Engineer: The target is a DUF721 domain-containing protein from a Flavobacteriales bacterium.

Target sequence: MRKPKRKNQETLGEVINRMLDVYRLRSGLTQISIQSEWKTIAGPAIASRTDEVLLRGSKLIIKLNSPALRQELHYQRDQIRSNVNDFVGSEMVKEVLLQ

Starting nanobody, numbered sequentially along the chain: QVQLVESGGGSVQAGGSLRLSCAASGQTSSIKAMGWFRQAPGKEREGVAALRVKDGDTYYADSVKGRFTVSLDNAKNTVYLQMNSLKPEDTALYYCAATGAYAVLLLSPEDMEYWGQGTQVTVSA

A model of the two together, with the target as the first chain:
Amino acid sequence: MRKPKRKNQETLGEVINRMLDVYRLRSGLTQISIQSEWKTIAGPAIASRTDEVLLRGSKLIIKLNSPALRQELHYQRDQIRSNVNDFVGSEMVKEVLLQ
Amino acid sequence: QVQLVESGGGSVQAGGSLRLSCAASGQTSSIKAMGWFRQAPGKEREGVAALRVKDGDTYYADSVKGRFTVSLDNAKNTVYLQMNSLKPEDTALYYCAATGAYAVLLLSPEDMEYWGQGTQVTVSA
């Protein structure tokens, strides 16, 4: 809440909340970018068998429609993480969850 | 577009060695992975060995681990396959392949964008 003294003042709490809003918008835009380029990031074989890709904080959640692929990709989770982080240009993803 | 040209195929006796080469030309700066695939008569094309250009990490089919080595000459955009201790089961048409996608499954033919013409490897008992 902003204190009503002068229009050019903000509380520390208001500044922090504005920064959090920017982070949430960037996370949503980053998720959209990952989803739209998922075939490029993961390749056609994985992309064609992916139902959904979600970014929740530092967790990338990949919903697969192939149990065999899910089992195989268990050993490739670090590569998926690396590919996504390379694509976004930062170490945003710290964990990959296969569903 | 990227063009891939393989060389080095031939006939050898079991236990022998061959070295395959694959030169990439065209828009090679876009390549993120390169590798080798093979197709034996009556079988589906399968991944043999591949590498990621960025860090040089290599991946091998279980059937060739310890016998084959894939490597890259970064300056010439040329990937090599050193094949040692060859077996008759290694007889196949060997293809070079590459992709500009980040790709996770580097031994999946479905994930490769560019393909060479193939070079025959024949291993006699």

Analyst: All structures and binding outcomes here come from computed predictions, not measurements.

Engineer: The first candidate is Y102K+V104N, in the binder's CDR3. Y102 packs against target T40, I41, N83 and D86 and makes a backbone-to-backbone hydrogen bond with T40. V104 sits against target A42, I46, Q76 and I80. Does this pair reduce predicted affinity?

Analyst: Yes, predicted affinity drops sharply, and the binder has no reliable placement. Putting polar asparagine among largely hydrophobic neighbors is plausibly costly, but the two swaps' effects can't be separated.

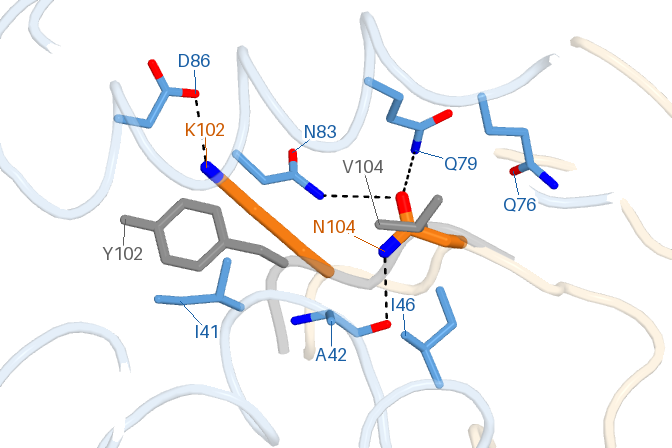
Y102K+V104N near target I41, A42, I46 and N83, with old side chains gray, new ones orange and target residues blue. Only one of the repeated predictions is pictured each time, with dashes for its possible hydrogen bonds; the text counts only contacts that most of the models share.

Engineer: Binder L105, also in CDR3, rests on I46 and L73 of the target's helices. How does L105G look for binding?

Analyst: Very poor; predicted binding deteriorates greatly, with no dependable docking arrangement. Glycine has no side chain to cover those hydrophobic residues, which probably removes an anchor.

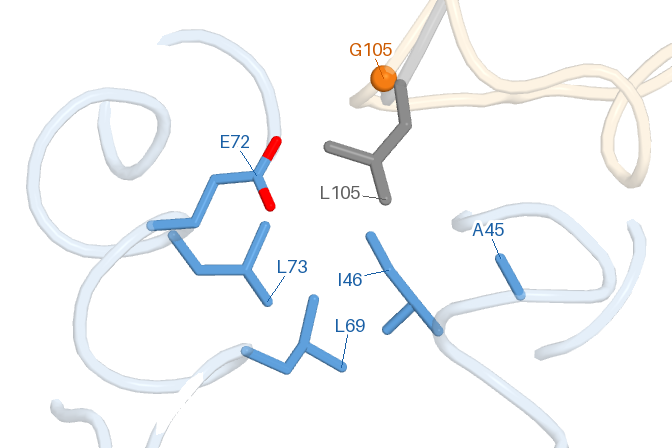
L105G laid onto the earlier design's pose, beside target I46, L69 and L73.

Engineer: In CDR2, binder R52 lies against target Q79 and hydrogen-bonds to it. Describe the predicted consequence of R52P.

Analyst: Decline, and a large one. Proline keeps no consistent contact with the target, and binder K54 loses its salt bridge to target D86. Proline cannot donate a hydrogen bond, and its rigid ring may also reshape the loop carrying K54.

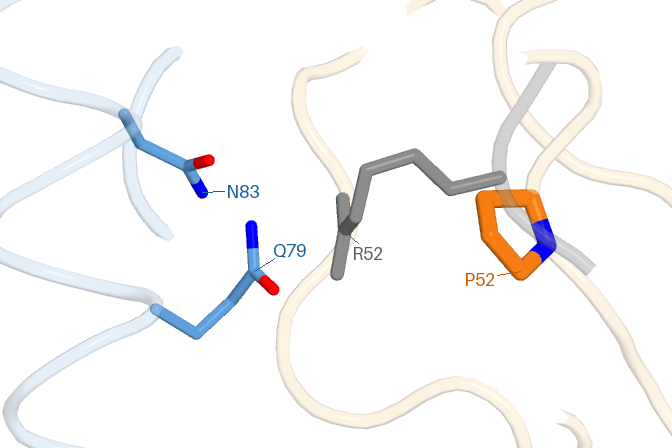
R52P with target Q79 and N83.

Engineer: Back to the leucine on target I46 and L73. With L105I, is binding tightened or loosened?

Analyst: Greatly loosened, by the look of the prediction, which finds no convincing way to seat the binder. Isoleucine matches leucine in size and hydrophobicity, so shape is the likely issue. It branches at the beta carbon, right beside the backbone, and may fit this patch badly.

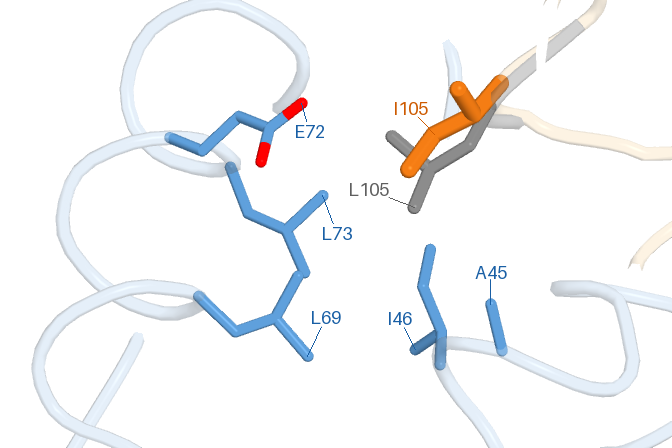
L105I with target I46, L69 and L73.

Engineer: Binder E110, in CDR3, packs against target P44 and A45 and forms a salt bridge with R49. Suppose E110H were present. Would this become a poorer binder?

Analyst: Yes, a poorer one is predicted. Histidine only grazes P44, and the salt bridge is gone. Lacking a negative charge, it is presumably a poor partner for the target's arginine.

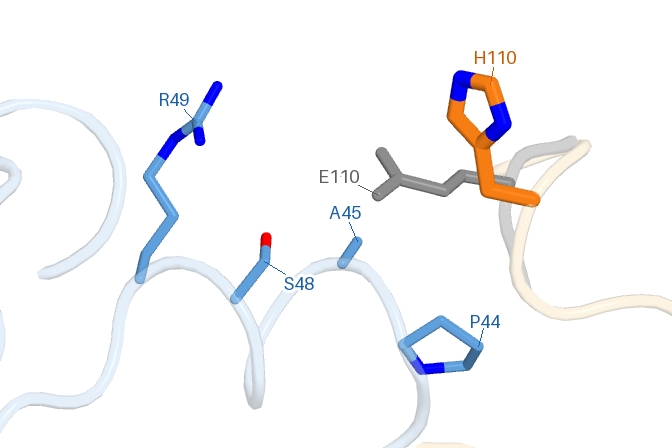
E110H with target P44, A45, S48 and R49.

Engineer: The working design is still the starting one, with R52 hydrogen-bonded to target Q79. How does R52Q compare in affinity?

Analyst: It falls short in the prediction. Glutamine hardly reaches Q79, and a new hydrogen bond from binder K54 to target S82 doesn't make up the difference. Glutamine can donate hydrogen bonds too, so arginine's length may be what counts.

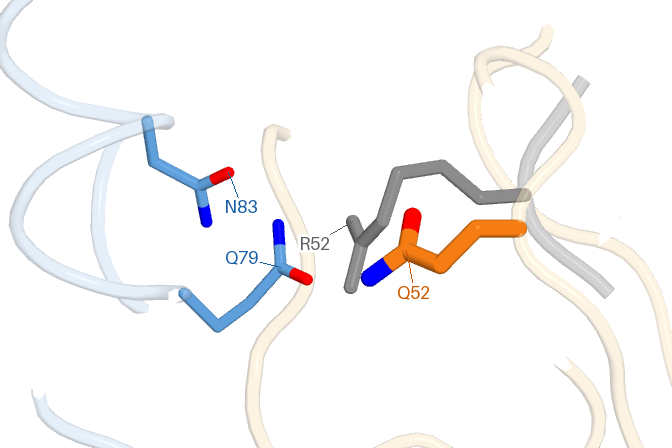
R52Q with target Q79 and N83.

Engineer: R52L+Y102Q replaces both the arginine on target Q79 and the tyrosine on target T40, I41, N83 and D86. Does it reduce affinity?

Analyst: Yes, predicted affinity falls steeply, and the binder's position becomes uncertain. Leucine's side chain cannot hydrogen-bond to Q79, which may contribute, though glutamine's share of the loss is unknown.

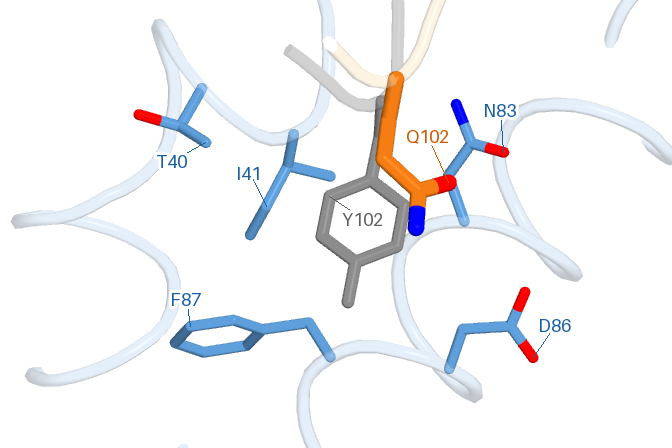
The Y102Q swap with target T40, I41, N83 and D86.

Engineer: How does L105T look for binding, in place of the leucine covering target I46 and L73?

Analyst: Poor; modelled binding deteriorates badly. Threonine still meets I46 but no longer reaches L73. It is shorter, more polar and, like isoleucine, beta-branched, so this site appears to need a hydrophobic group extending well away from the backbone.

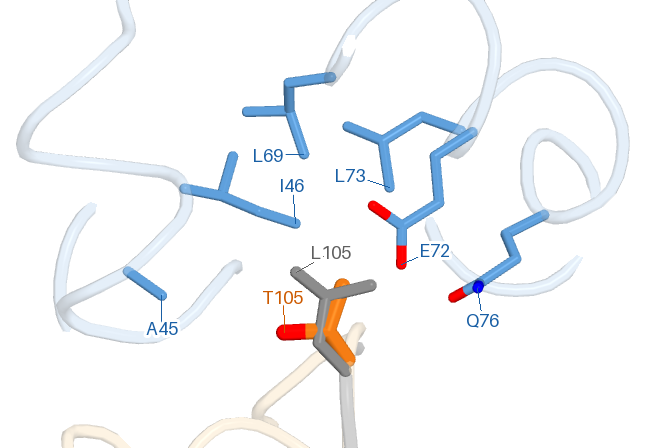
L105T with target I46, L73 and Q76.

Engineer: Binder D111, in CDR3, nestles against target G43, P44 and A45 and hydrogen-bonds to the backbone of A45. A verdict on the predicted effect of D111I?

Analyst: Decline. It is severe, and no trustworthy complex emerges. A45 lies near the start of a helix, where exposed backbone NH groups welcome a carboxylate. Aspartate probably caps that helix, which isoleucine cannot do.

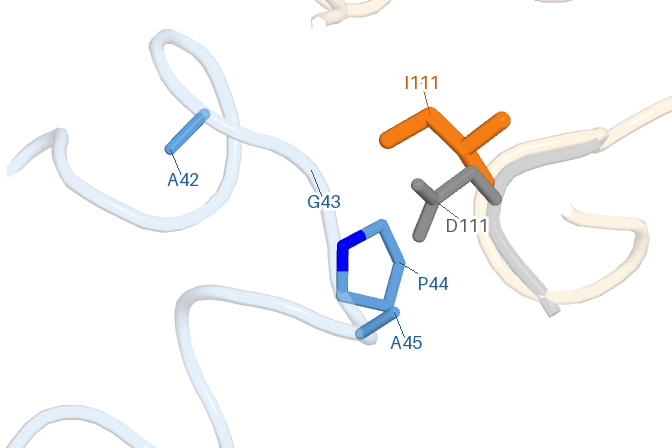
D111I laid onto the earlier design's pose, beside target G43, P44 and A45.

Engineer: L105F puts an aromatic ring where leucine meets target I46 and L73. Tightened or loosened?

Analyst: Seemingly neither, in the prediction. Phenylalanine keeps both contacts and adds target L69 and E72. However, binder R52 loses its hydrogen bond to Q79, and binder V104 comes away from A42 and I80. The ring appears to suit the patch while displacing its neighbors, so the working design keeps leucine.

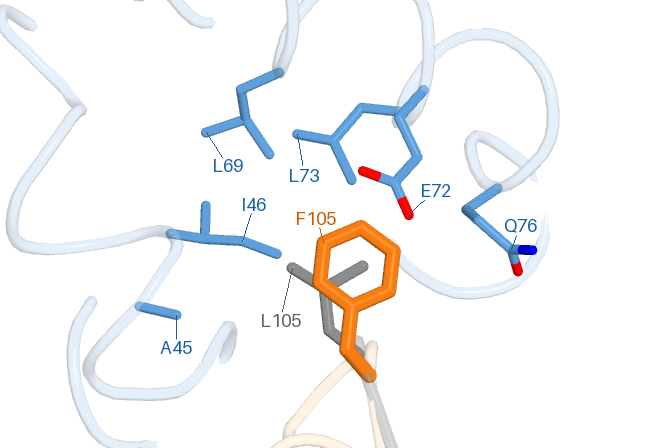
L105F with target I46, L69, E72 and L73.

Engineer: Suppose Y102V came alone, replacing the tyrosine that packs around target I41 and N83 and bonds through its backbone to T40. Would this be a poorer binder?

Analyst: Yes, it is expected to be poorer. Valine packs only against N83, and the T40 bond disappears. Since that bond uses the main chain, valine's beta branch may be hindering the loop's approach.

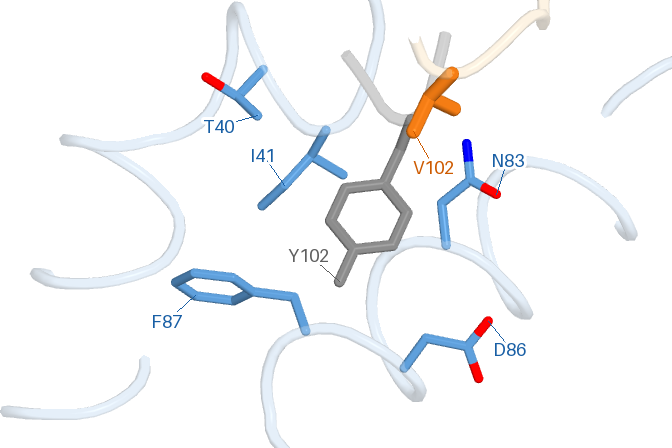
Y102V with target T40, I41, N83 and D86.

Engineer: Binder Y59, in CDR2, merely brushes target Q79. How does Y59H compare with the working design?

Analyst: It outperforms it in predicted affinity, so H59 is carried forward. Histidine makes only a glancing contact, now with target Q76. A smaller polar ring may sit more easily near these glutamines, but the contacts don't explain the gain.

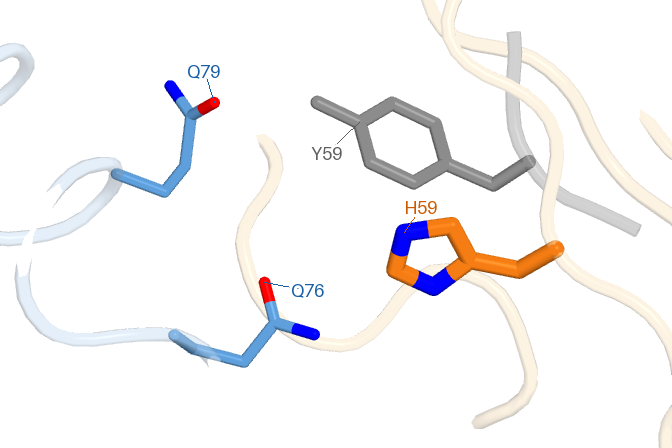
Y59H with target Q76 and Q79.

Engineer: On that new working design, does D111S reduce affinity? The aspartate lies along target G43 and P44 and bonds to the A45 backbone.

Analyst: Yes, predicted affinity decreases greatly. Serine holds no lasting contact, and neighboring binder E110 loses both its packing on P44 and its salt bridge to R49. A short, neutral hydroxyl seems unable to replace the carboxylate, which may also help position E110.

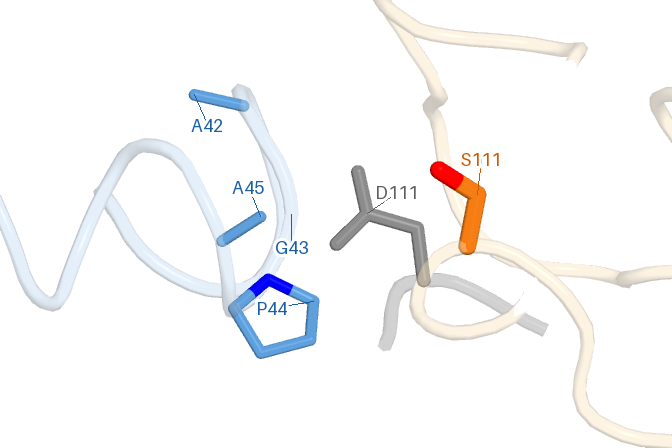
D111S with target G43, P44 and A45.

Engineer: Binder H59 lightly touches target Q76, and A103 in CDR3 skims target Q79 and N83. How does H59L+A103Q look?

Analyst: Poor; computed binding deteriorates. Leucine packs against target E72, while glutamine only skims Q76, Q79 and N83. Binder Y102 leaves N83 and gains A42, G43 and P44, and both the R52 hydrogen bond to Q79 and the K54 salt bridge to D86 are lost. The interface seems to shift at the expense of its polar links, though either swap could be responsible.

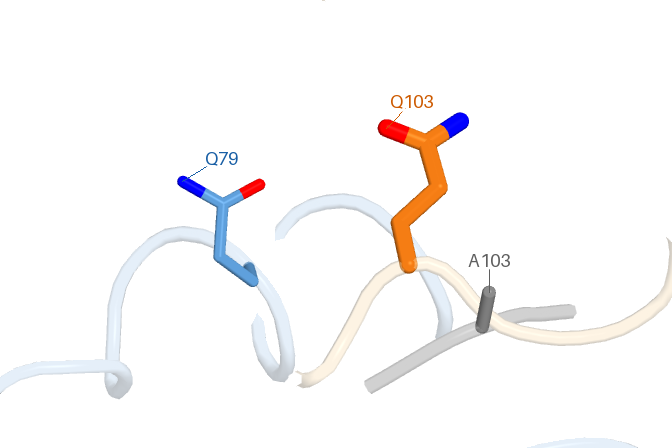
The A103Q swap beside target Q79.

Engineer: A103E+E110I changes the alanine near target Q79 and N83, plus the glutamate that rests on P44 and A45 and pairs with R49. The predicted consequence?

Analyst: Decline, a steep one, with no credible binding geometry. Isoleucine cannot form the R49 salt bridge, consistent with the E110H result. Extra bulk and charge at binder position 103 might hurt as well, but this candidate doesn't isolate that.

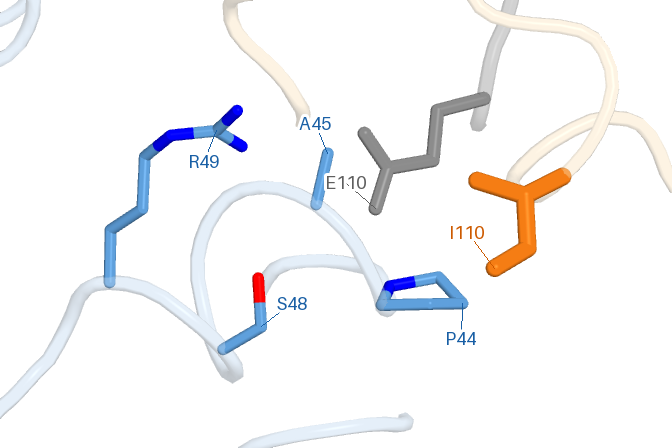
The E110I swap with target P44, A45, S48 and R49.

Engineer: Binder G100, in CDR3, has no regular target contact, while V104 packs against target A42, I46, Q76 and I80. With G100T+V104I, is binding tightened or loosened?

Analyst: Tightened, according to the prediction, and both swaps join H59 in the working design. Isoleucine retains valine's contacts and also reaches target N83, so its extra carbon may fill the site better. Threonine stays off the target but could stiffen the loop. Neither can be credited alone.

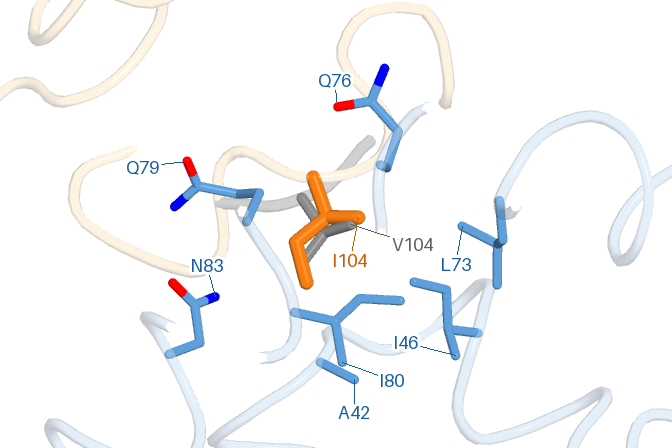
The V104I swap with target A42, I46, Q76, I80 and N83.

Engineer: Binder R52 now hydrogen-bonds to target Q76 and Q79, and D111 touches G43 and bonds to the A45 backbone. Suppose R52Y+D111V were present. Would this be a poorer binder?

Analyst: Yes, a far poorer one is predicted, with no well-defined placement. Valine cannot cap the helix, and tyrosine is unlikely to reproduce arginine's bonding. Earlier single swaps hurt at each position, so both may contribute.

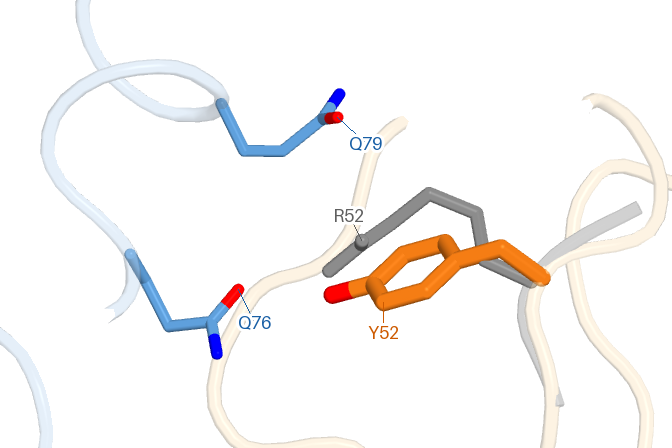
The R52Y swap laid onto the earlier design's pose, beside target Q76 and Q79.

Engineer: In the working design, binder Y102 now packs against target T40, A42, G43 and P44, with its backbone hydrogen-bonded to N83. How does Y102G compare?

Analyst: It comes out ahead in predicted affinity and is kept. Glycine preserves the N83 bond and restores the backbone-to-backbone bond with T40, while binder A101 gains packing on T40. Main-chain fit seems to matter more here than the ring. Glycine may allow a close approach that valine hindered, although valine appeared in an earlier background.

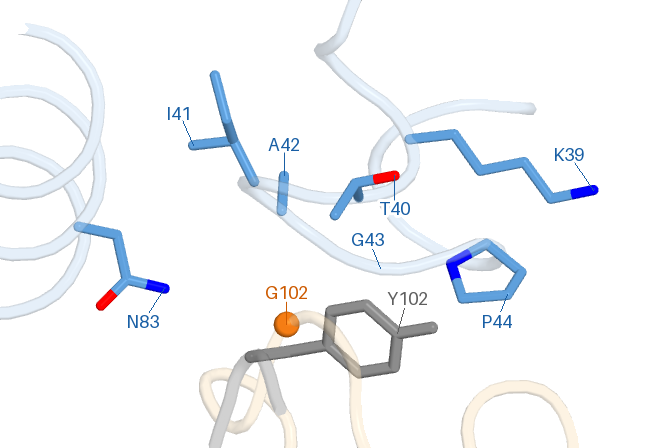
Y102G with target T40, A42, G43, P44 and N83.

Engineer: Which design is best overall?

Analyst: The one carrying Y59H+G100T+Y102G+V104I. It is predicted to bind far better than the start, with a confidently modelled interface.

Final sequence: QVQLVESGGGSVQAGGSLRLSCAASGQTSSIKAMGWFRQAPGKEREGVAALRVKDGDTHYADSVKGRFTVSLDNAKNTVYLQMNSLKPEDTALYYCAATTAGAILLLSPEDMEYWGQGTQVTVSA

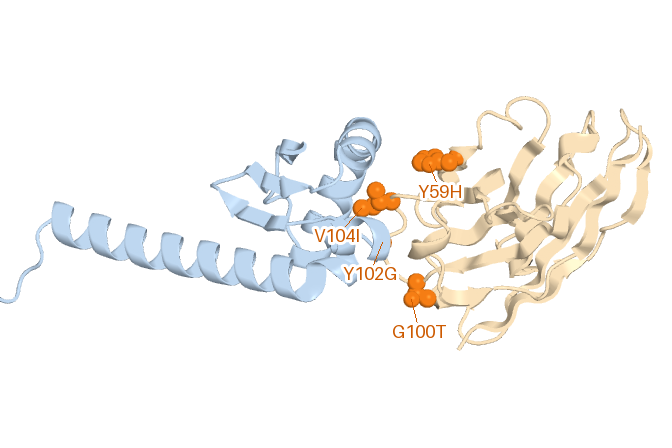
The whole final complex, with the target pale blue, the binder pale orange and side chains that differ from the start as orange spheres.

Engineer: What does this target want from a binder?

Analyst: The predictions favor a hydrophobic center flanked by specific polar contacts. Binder position 104 suits an aliphatic side chain against target A42, I46 and I80, with isoleucine in the best design. Position 105 needs a hydrophobic side chain that reaches out to the I46 patch. Leucine works and phenylalanine does about as well, but glycine, isoleucine and threonine are disfavored.

On one flank, the predictions favor binder D111 bonding to the target's A45 backbone and E110 pairing with R49, joined in the final design by an E110 hydrogen bond to S48. On the other, binder R52 reaches Q79 and K54 pairs with D86, though K54 itself is never swapped. Glycine at binder position 102 is favored, probably for its backbone fit to T40 and N83. Histidine at 59 helps for unclear reasons, and threonine at 100 is supported only alongside I104.

Avoid removing either CDR3 carboxylate, replacing R52 or putting beta branches at 102 or 105. Be wary, too, of larger side chains that add local packing while established hydrogen bonds and salt bridges disappear, since those trades bring no predicted gain.